The target is a DUF371 domain-containing protein from the TACK group.

Target sequence: MIRATDRFKANGHRLISARHDATLEITKDAHVTKRGSCIIAVRSEKGAIDLDSEFKRLAKFPETVITLAIRCNGVEDSVVARGSRGLTFTHPTDIVFRKSGFTCGRTVAVYSDKSASLLKRSLIEEIRKEFPVEIALEAVFRAEAVNADGQDGRRE

Starting minibinder sequence: MKIDKEEFLKKLEKNAKFSKGFEEGGLKNLTKYDLIDIIDDAKFHPEVTDELIEEAKKLLKQMENQ

The two are predicted to dock like this:
Amino acid sequence: MIRATDRFKANGHRLISARHDATLEITKDAHVTKRGSCIIAVRSEKGAIDLDSEFKRLAKFPETVITLAIRCNGVEDSVVARGSRGLTFTHPTDIVFRKSGFTCGRTVAVYSDKSASLLKRSLIEEIRKEFPVEIALEAVFRAEAVNADGQDGRRE
Amino acid sequence: MKIDKEEFLKKLEKNAKFSKGFEEGGLKNLTKYDLIDIIDDAKFHPEVTDELIEEAKKLLKQMENQ
Repeated sequence: MIRATDRFKANGHRLISARHDATLEITKDAHVTKRGSCIIAVRSEKGAIDLDSEFKRLAKFPETVITLAIRCNGVEDSVVARGSRGLTFTHPTDIVFRKSGFTCGRTVAVYSDKSASLLKRSLIEEIRKEFPVEIALEAVFRAEAVNADGQDGRRE
Repeated sequence: MKIDKEEFLKKLEKNAKFSKGFEEGGLKNLTKYDLIDIIDDAKFHPEVTDELIEEAKKLLKQMENQ
């Protein structure tokens, strides 16, 4: 089992609705527009490109389980998703979890069990009060037993 | 009036840059979440036409009614 974590802070915003059914997004931007229904936190310390290098490496394996933990003013929720070979981690401001398998420079996890609309409304209520938001990402890759010997494809 | 899922996928695959954003097999198993991604994120990709977006909206509505 190989594990990597990244912990950083962002902030709430009064205009965060968190009603998007397919994605959730954490962004360095300070503003929420009408197109921001996926946004759950603003003024993030990190975009996709800034994430921990080992987290980024592990997330590129489809077998990797990715967990997002979100805490705001004593309320927390979590999201479970998967890695993908298509993740590039090139976007400077945005971090996106998707329920689909679509990848782009801001996508950091796919096949998420939750979108923005599926997060606890009590968490969103605290976020809308503009409290700090704590973000913790974890990537867990199970490199079980066989890899070094089985990888060369030969059997003795 | 009714959108054919397989014809829609063929049109989408002609947009090679956009289709490369989907993982292997992702387009074979088109879900409502793929359609939402097309409608909401892909419109910033110039290769995705307004007609394709409108077809995605109609197909999404068809899937939600079933």

All structures and outcomes here are computed, with each effect judged by how a modelled interface scores, and none is confirmed by experiment.

## Trial 1

What does E24N/D37L do to the starting binder?

Prediction: The variant is inferior by the score. At the start, binder Glu24 forms a salt bridge with target Arg85, while binder Asp37 pairs with target Arg98, hydrogen-bonds to Ser100 and rests against Phe102. Both negative charges disappear, and the model finds no reliable binding position. Lost charge pairing is a likely cause, though either substitution could be responsible.

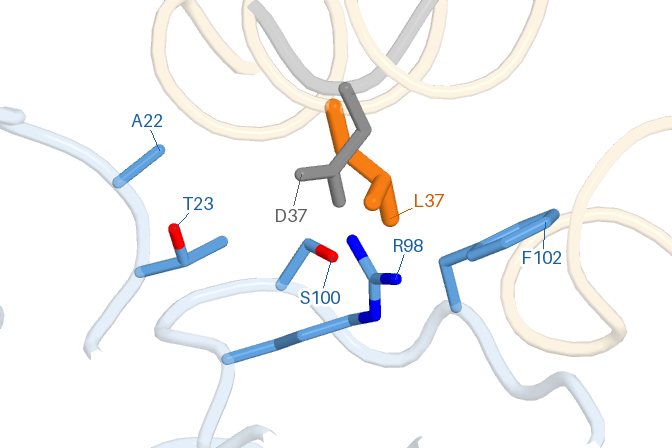
D37L is overlaid on the earlier pose near target Arg98, Ser100 and Phe102, with the old side chain gray, the new one orange and target residues blue. Dashes in these pictures mark polar contacts in a single prediction; the text goes by what most predictions agree on, which may be fewer bonds.

## Trial 2

How does D37K/F44L compare with the starting design?

Prediction: It brings a large predicted loss, and the binder's placement becomes uncertain. Binder Phe44 has no consistent target contact at this stage, so suspicion falls on position 37. Lysine there would bring a positive charge toward target Arg98, replacing attraction with repulsion.

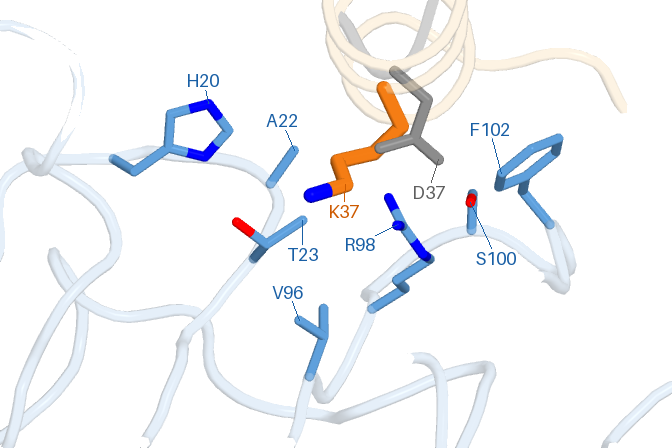
D37K is overlaid on the earlier pose beside target Arg98, Ser100 and Phe102.

## Trial 3

What follows from G21S/Y33E?

Prediction: The pair is expected to reduce affinity. Binder Gly21, in helix 2, hydrogen-bonds through its backbone to target Thr103, and binder Tyr33, in helix 3, lies against target Ala22, Lys99 and Ser100. Serine may crowd the close backbone approach, while glutamate replaces a broad ring with a charge. The variant cannot be placed reliably enough to check either idea.

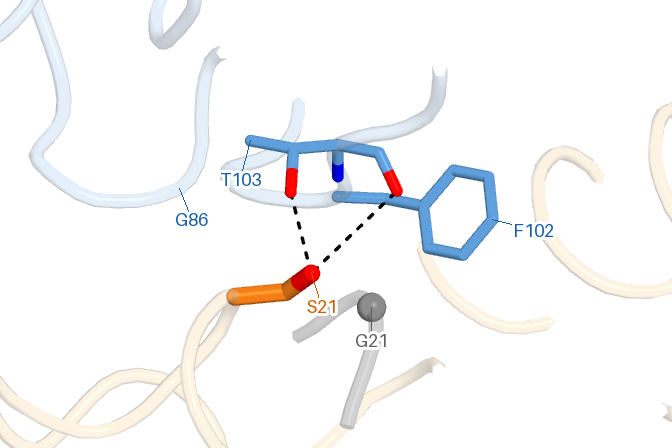
G21S is shown with target Gly86, Phe102 and Thr103.

## Trial 4

How does the binder respond to Y33L/D41G?

Prediction: The result is a predicted loss, with no dependable bound arrangement. Binder Asp41 forms salt bridges with target Arg98 and Arg106, which glycine cannot keep, and glycine may also loosen helix 3. Leucine at binder position 33 probably covers less of the target than tyrosine does.

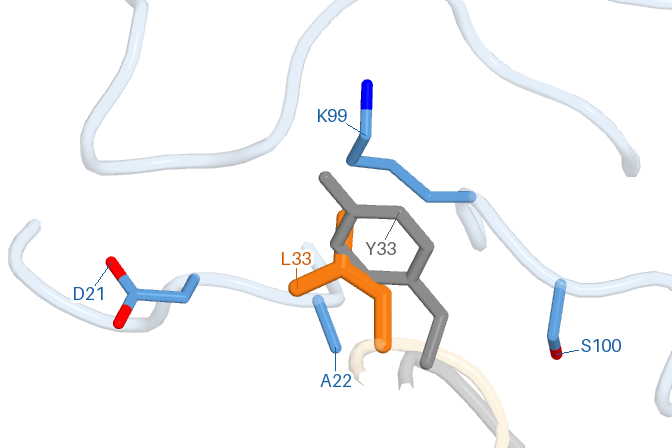
Y33L is overlaid on the earlier pose near target Ala22, Lys99 and Ser100.

## Trial 5

What is the effect of E23R/F44M?

Prediction: The variant is about level by the score, so the starting design remains the running best. Binder Glu23 grazes target Ser84, whereas Arg23 has no lasting partner, and binder Met44 just reaches target Arg35 and Arg106. Elsewhere, binder Glu24 gains packing against target Gly86 while binder Phe18 loses it against target Phe102. These small shifts may offset one another.

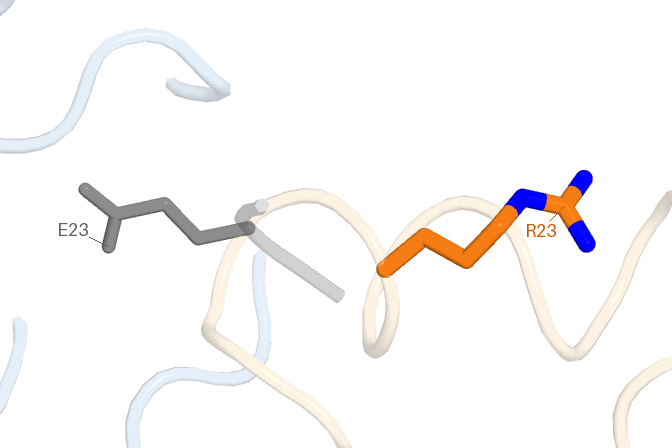
E23R is shown with the old binder overlaid on the new pose and no target residue near enough to draw.

## Trial 6

What happens with E24Q/D40T?

Prediction: The pair is expected to enhance affinity and enters the running best. Binder Thr40 keeps the hydrogen bond that aspartate makes to target His20 and adds packing against it, plausibly because threonine offers both a hydroxyl and a methyl group. Binder Gln24 gives up the salt bridge to target Arg85 and only skims Ser84, Gly86 and Tyr111. The contacts suggest that Thr40 helps, but neither substitution is tested alone.

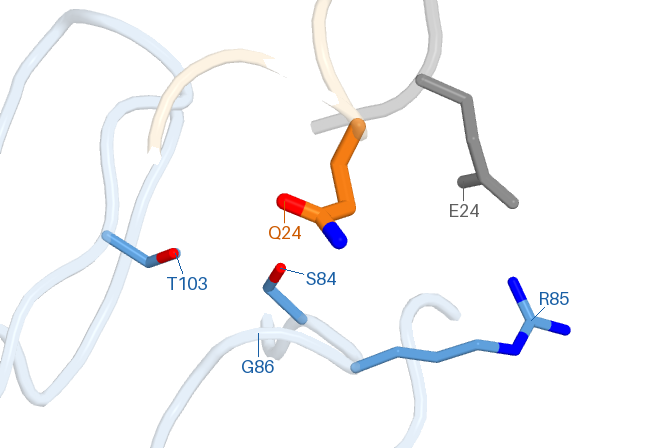
E24Q is shown with target Ser84, Arg85, Gly86 and Thr103.

## Trial 7

How does F18Y/D34W affect the running best?

Prediction: It is inferior by the score and leaves the binding position unresolved. Binder Phe18 leans on target Phe102, while binder Asp34 lightly contacts target Ser100 and Gly101. An added hydroxyl may disturb the aromatic contact, or tryptophan may be too bulky beside this target loop.

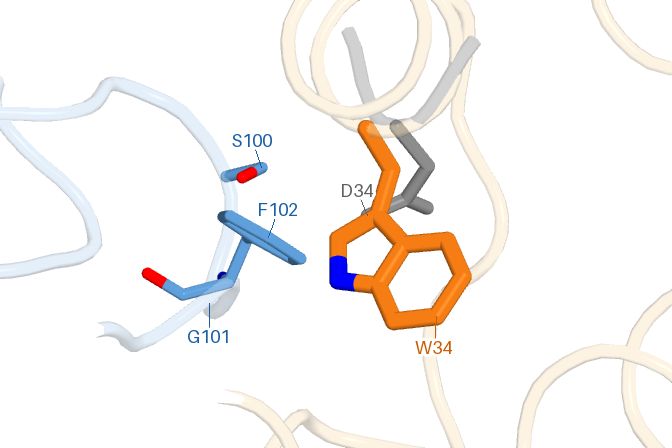
D34W is shown beside target Ser100, Gly101 and Phe102.

## Trial 8

What comes of G21Y/Q24N?

Prediction: A loss is predicted, with no trustworthy placement. Binder Gly21 makes a backbone-to-backbone hydrogen bond with target Thr103, and a tyrosine ring could hold the chains apart. Binder Gln24 has only glancing contacts, so shortening it to asparagine seems the less likely cause.

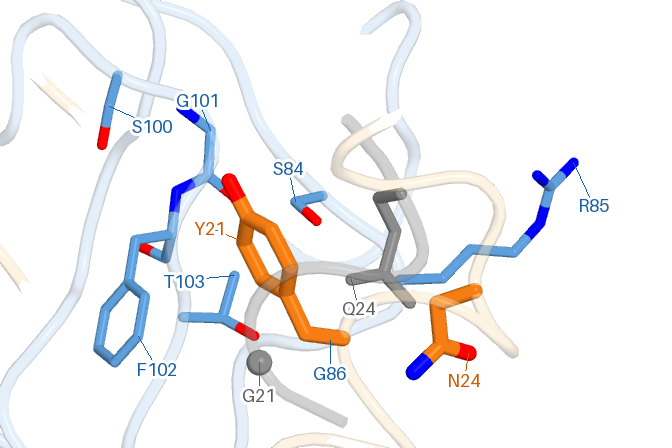
G21Y/Q24N is shown with target Ser84 to Gly86 and Ser100 to Thr103.

## Trial 9

How does Y33D/I36S/F44D fare?

Prediction: It is expected to reduce affinity greatly. In the running best, binder Tyr33 and Ile36 both meet target Ala22, and binder Phe44 now lies against target Arg106. Small polar replacements strip packing surface from helix 3, which may explain why no convincing complex emerges, even with an acid available for target Arg106.

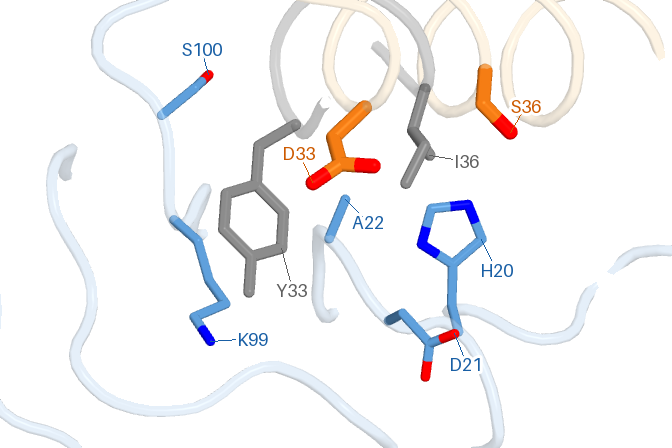
Y33D/I36S is shown with target His20, Ala22, Lys99 and Ser100.

## Trial 10

What does G21S/D37W/T40S do?

Prediction: The variant is far inferior by the score, and its contacts are uncertain. Tryptophan cannot reproduce binder Asp37's salt bridge with target Arg98 and needs much more room. Binder Ser21 may hinder the backbone bond to target Thr103, while binder Ser40 offers target His20 less packing surface than threonine.

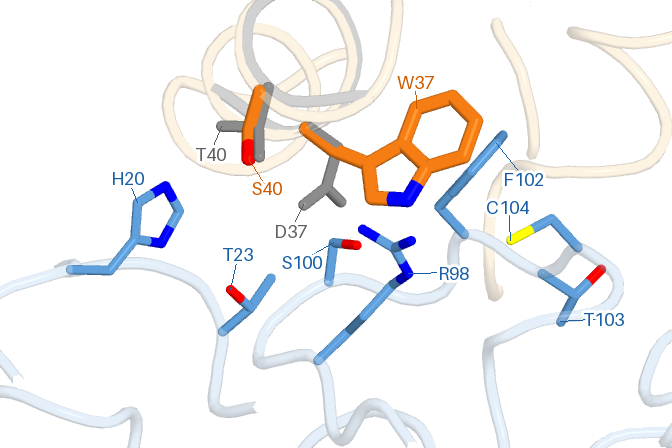
D37W/T40S is overlaid on the earlier pose near target His20, Arg98, Ser100 and Phe102.

## Trial 11

Where does Y33Q/T40S leave the design?

Prediction: It suffers a large predicted loss and has no clear binding position. Both new side chains can form hydrogen bonds, but the binder loses the ring lying on target Ala22, Lys99 and Ser100, along with a methyl group from the residue facing target His20. Shape and nonpolar surface therefore seem to matter at one or both sites.

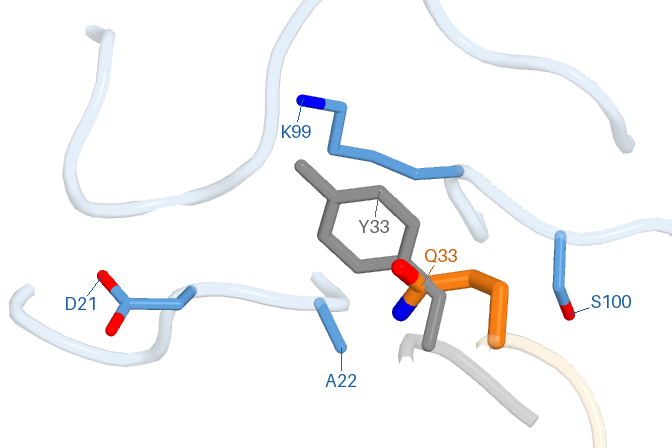
Y33Q is shown with target Asp21, Ala22, Lys99 and Ser100.

## Trial 12

How does I36V/D41Q compare with the running best?

Prediction: Affinity is expected to fall sharply. Valine shortens the binder side chain that reaches target Ala22, and glutamine removes the charge with which binder Asp41 engages target Arg98 and Arg106. The lost salt bridges are a plausible main cause, but the modelled complex is unreliable and the two effects cannot be separated.

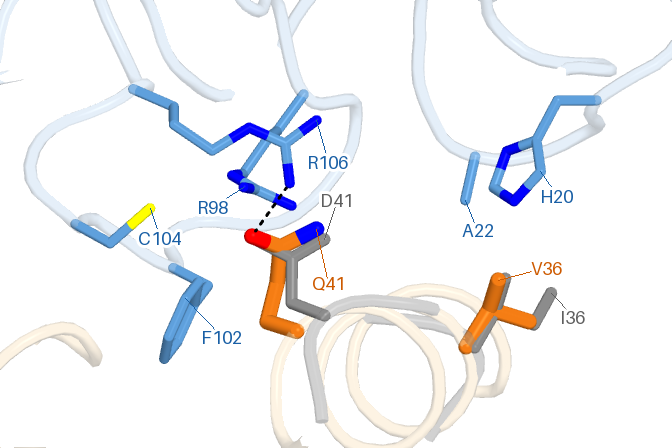
I36V/D41Q is shown with target Ala22, Arg98, Phe102 and Arg106.

## Trial 13

What results from D37S/F44Y?

Prediction: The pair is inferior by the score, with its placement in doubt. Serine might preserve binder Asp37's hydrogen bond to target Ser100, but it cannot form the salt bridge to Arg98. Tyrosine retains the ring that binder Phe44 sets against target Arg106, so the missing charge seems the likelier problem.

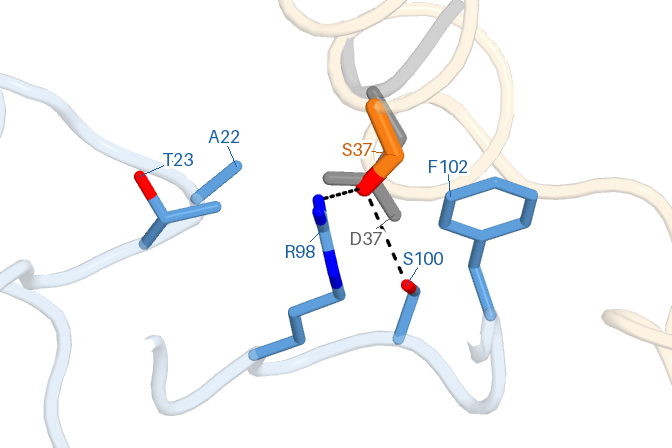
D37S is shown with target Arg98, Ser100 and Phe102.

## Trial 14

What is the outcome of F18E/Y33K/F44Y?

Prediction: The predicted loss is large, and the model cannot settle on a complex. Binder Phe18 and Tyr33 normally lay their rings against the target loop spanning Lys99 to Phe102. Flexible, charged replacements probably fit it poorly, and binder Lys33 may repel target Lys99. The effect of the hydroxyl added at binder position 44 remains unknown.

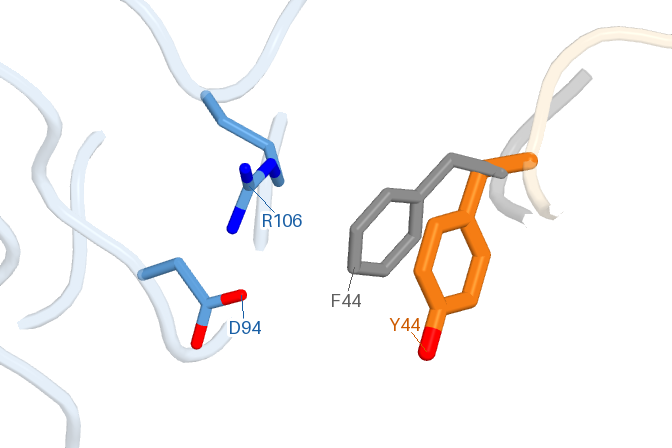
F44Y is overlaid on the earlier pose beside target Asp94 and Arg106.

## Trial 15

How does the design respond to F18W/Y33W?

Prediction: It is far inferior by the score and lacks a credible bound position. Both binder residues stay aromatic, so a ring alone appears insufficient. The larger indole may not fit where binder Phe18 meets target Phe102, or where binder Tyr33 meets target Ala22, Lys99 and Ser100.

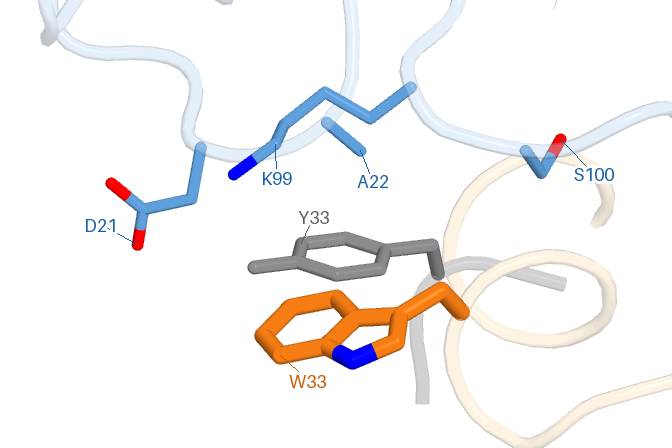
Y33W is shown with target Asp21, Ala22, Lys99 and Ser100.

## Trial 16

What does L12F/L27E/E54K change?

Prediction: It yields a large predicted gain, and all three substitutions join the running best. Binder positions 12, in a loop, and 54, in helix 4, have no persistent target contact before or after. Binder loop residue Glu27 brushes target Tyr111, unlike the leucine it replaces, and neighboring binder Gly26 gains a backbone hydrogen bond to that tyrosine. The loop may be better positioned, but the contacts do not fully explain so large an effect or single out one substitution.

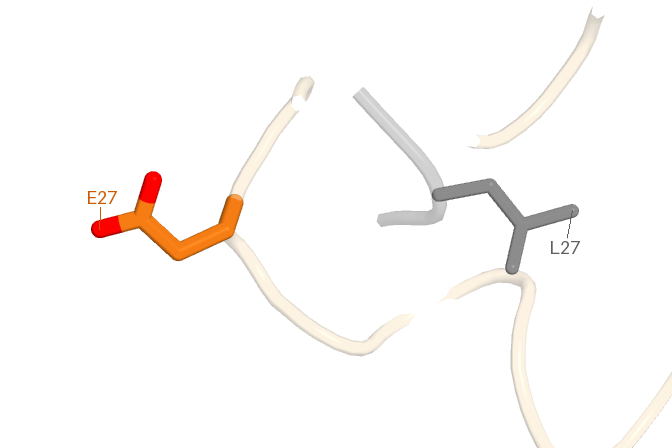
L27E is shown with the old binder overlaid on the new pose and no target residue within drawing range.

## Trial 17

What follows from L9F/Q24T?

Prediction: The variant is superior by the score and becomes the running best. Binder Gln24 by now only grazes target Tyr111, whereas Thr24 hydrogen-bonds to target Thr103, perhaps because its short side chain holds a hydroxyl at a suitable distance. Binder Asp41 also gains packing against target Phe102. Binder position 9, in helix 1, has no regular target contact with either side chain, although an indirect contribution is possible.

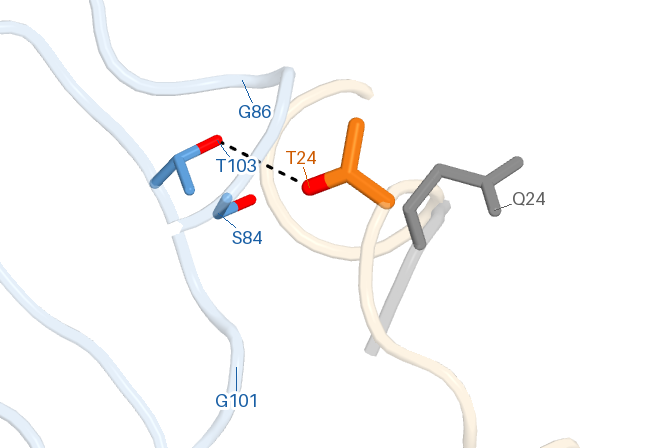
Q24T is shown with target Ser84, Gly86, Gly101 and Thr103.

## Trial 18

How does F22L/Y33I/F44E fare?

Prediction: It is expected to reduce affinity markedly, and the running best stands. The binder loses three rings: Phe22 against target Phe102, Tyr33 against target Ala22, Lys99 and Ser100, and Phe44 against target Arg106. No reliable complex is found, suggesting that aliphatic side chains and an acid cannot together replace these flat surfaces.

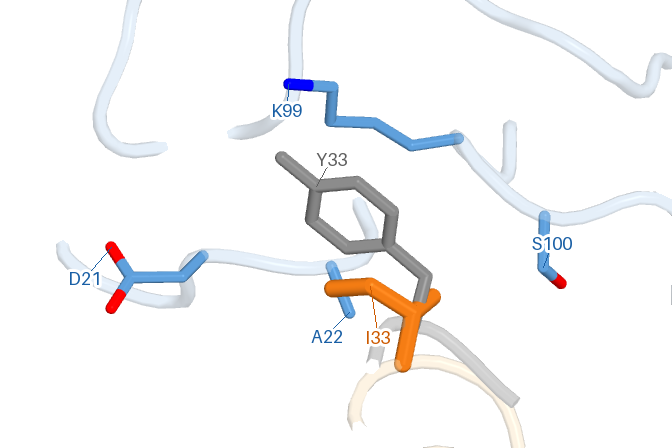
Y33I is shown with target Asp21, Ala22, Lys99 and Ser100.

## The overall best

The best design comes from trial 17 and carries L9F/L12F/E24T/L27E/D40T/E54K. It is far superior to the start by the score, and its interface is modelled with confidence.

Final sequence: MKIDKEEFFKKFEKNAKFSKGFETGGEKNLTKYDLIDIITDAKFHPEVTDELIKEAKKLLKQMENQ

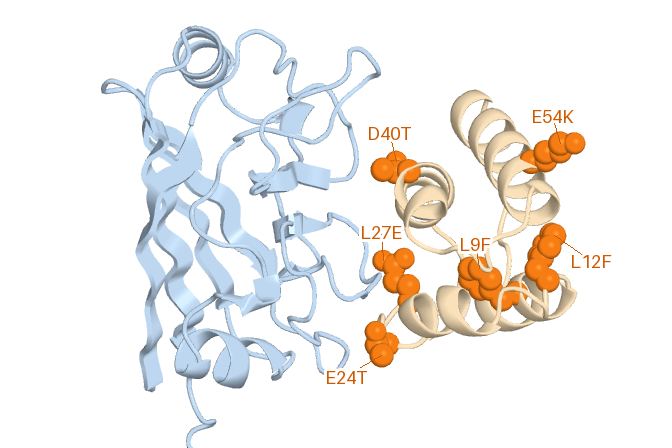
The final complex shows the target in pale blue and the binder in pale orange, with side chains that differ from the start as orange spheres.

## What this target wants

The predictions favor a binder whose helix 3 combines acids with close packing. Binder Asp37 and Asp41 pair with target Arg98, and Asp41 also with target Arg106. Around them, the binder's aromatic Tyr33 and aliphatic Ile36 cover target Ala22, its Thr40 offers target His20 both a hydrogen bond and packing, and its Phe44 rests on target Arg106.

On binder helix 2, they favor phenylalanines at 18 and 22 against target Phe102, with glycine at 21 for a close backbone approach to target Thr103. In the following binder loop, the favored design has Thr24 bonding to target Thr103, while the original salt bridge to target Arg85 appears dispensable. Binder Phe9, Phe12, Glu27 and Lys54 accompany predicted gains despite little or no direct contact.

The predictions argue against removing the binder's charge at 37 or 41, adding a side chain at 21, or replacing Phe18 or Tyr33, even with other aromatics. Because every trial combines substitutions, these preferences for individual positions remain inferences.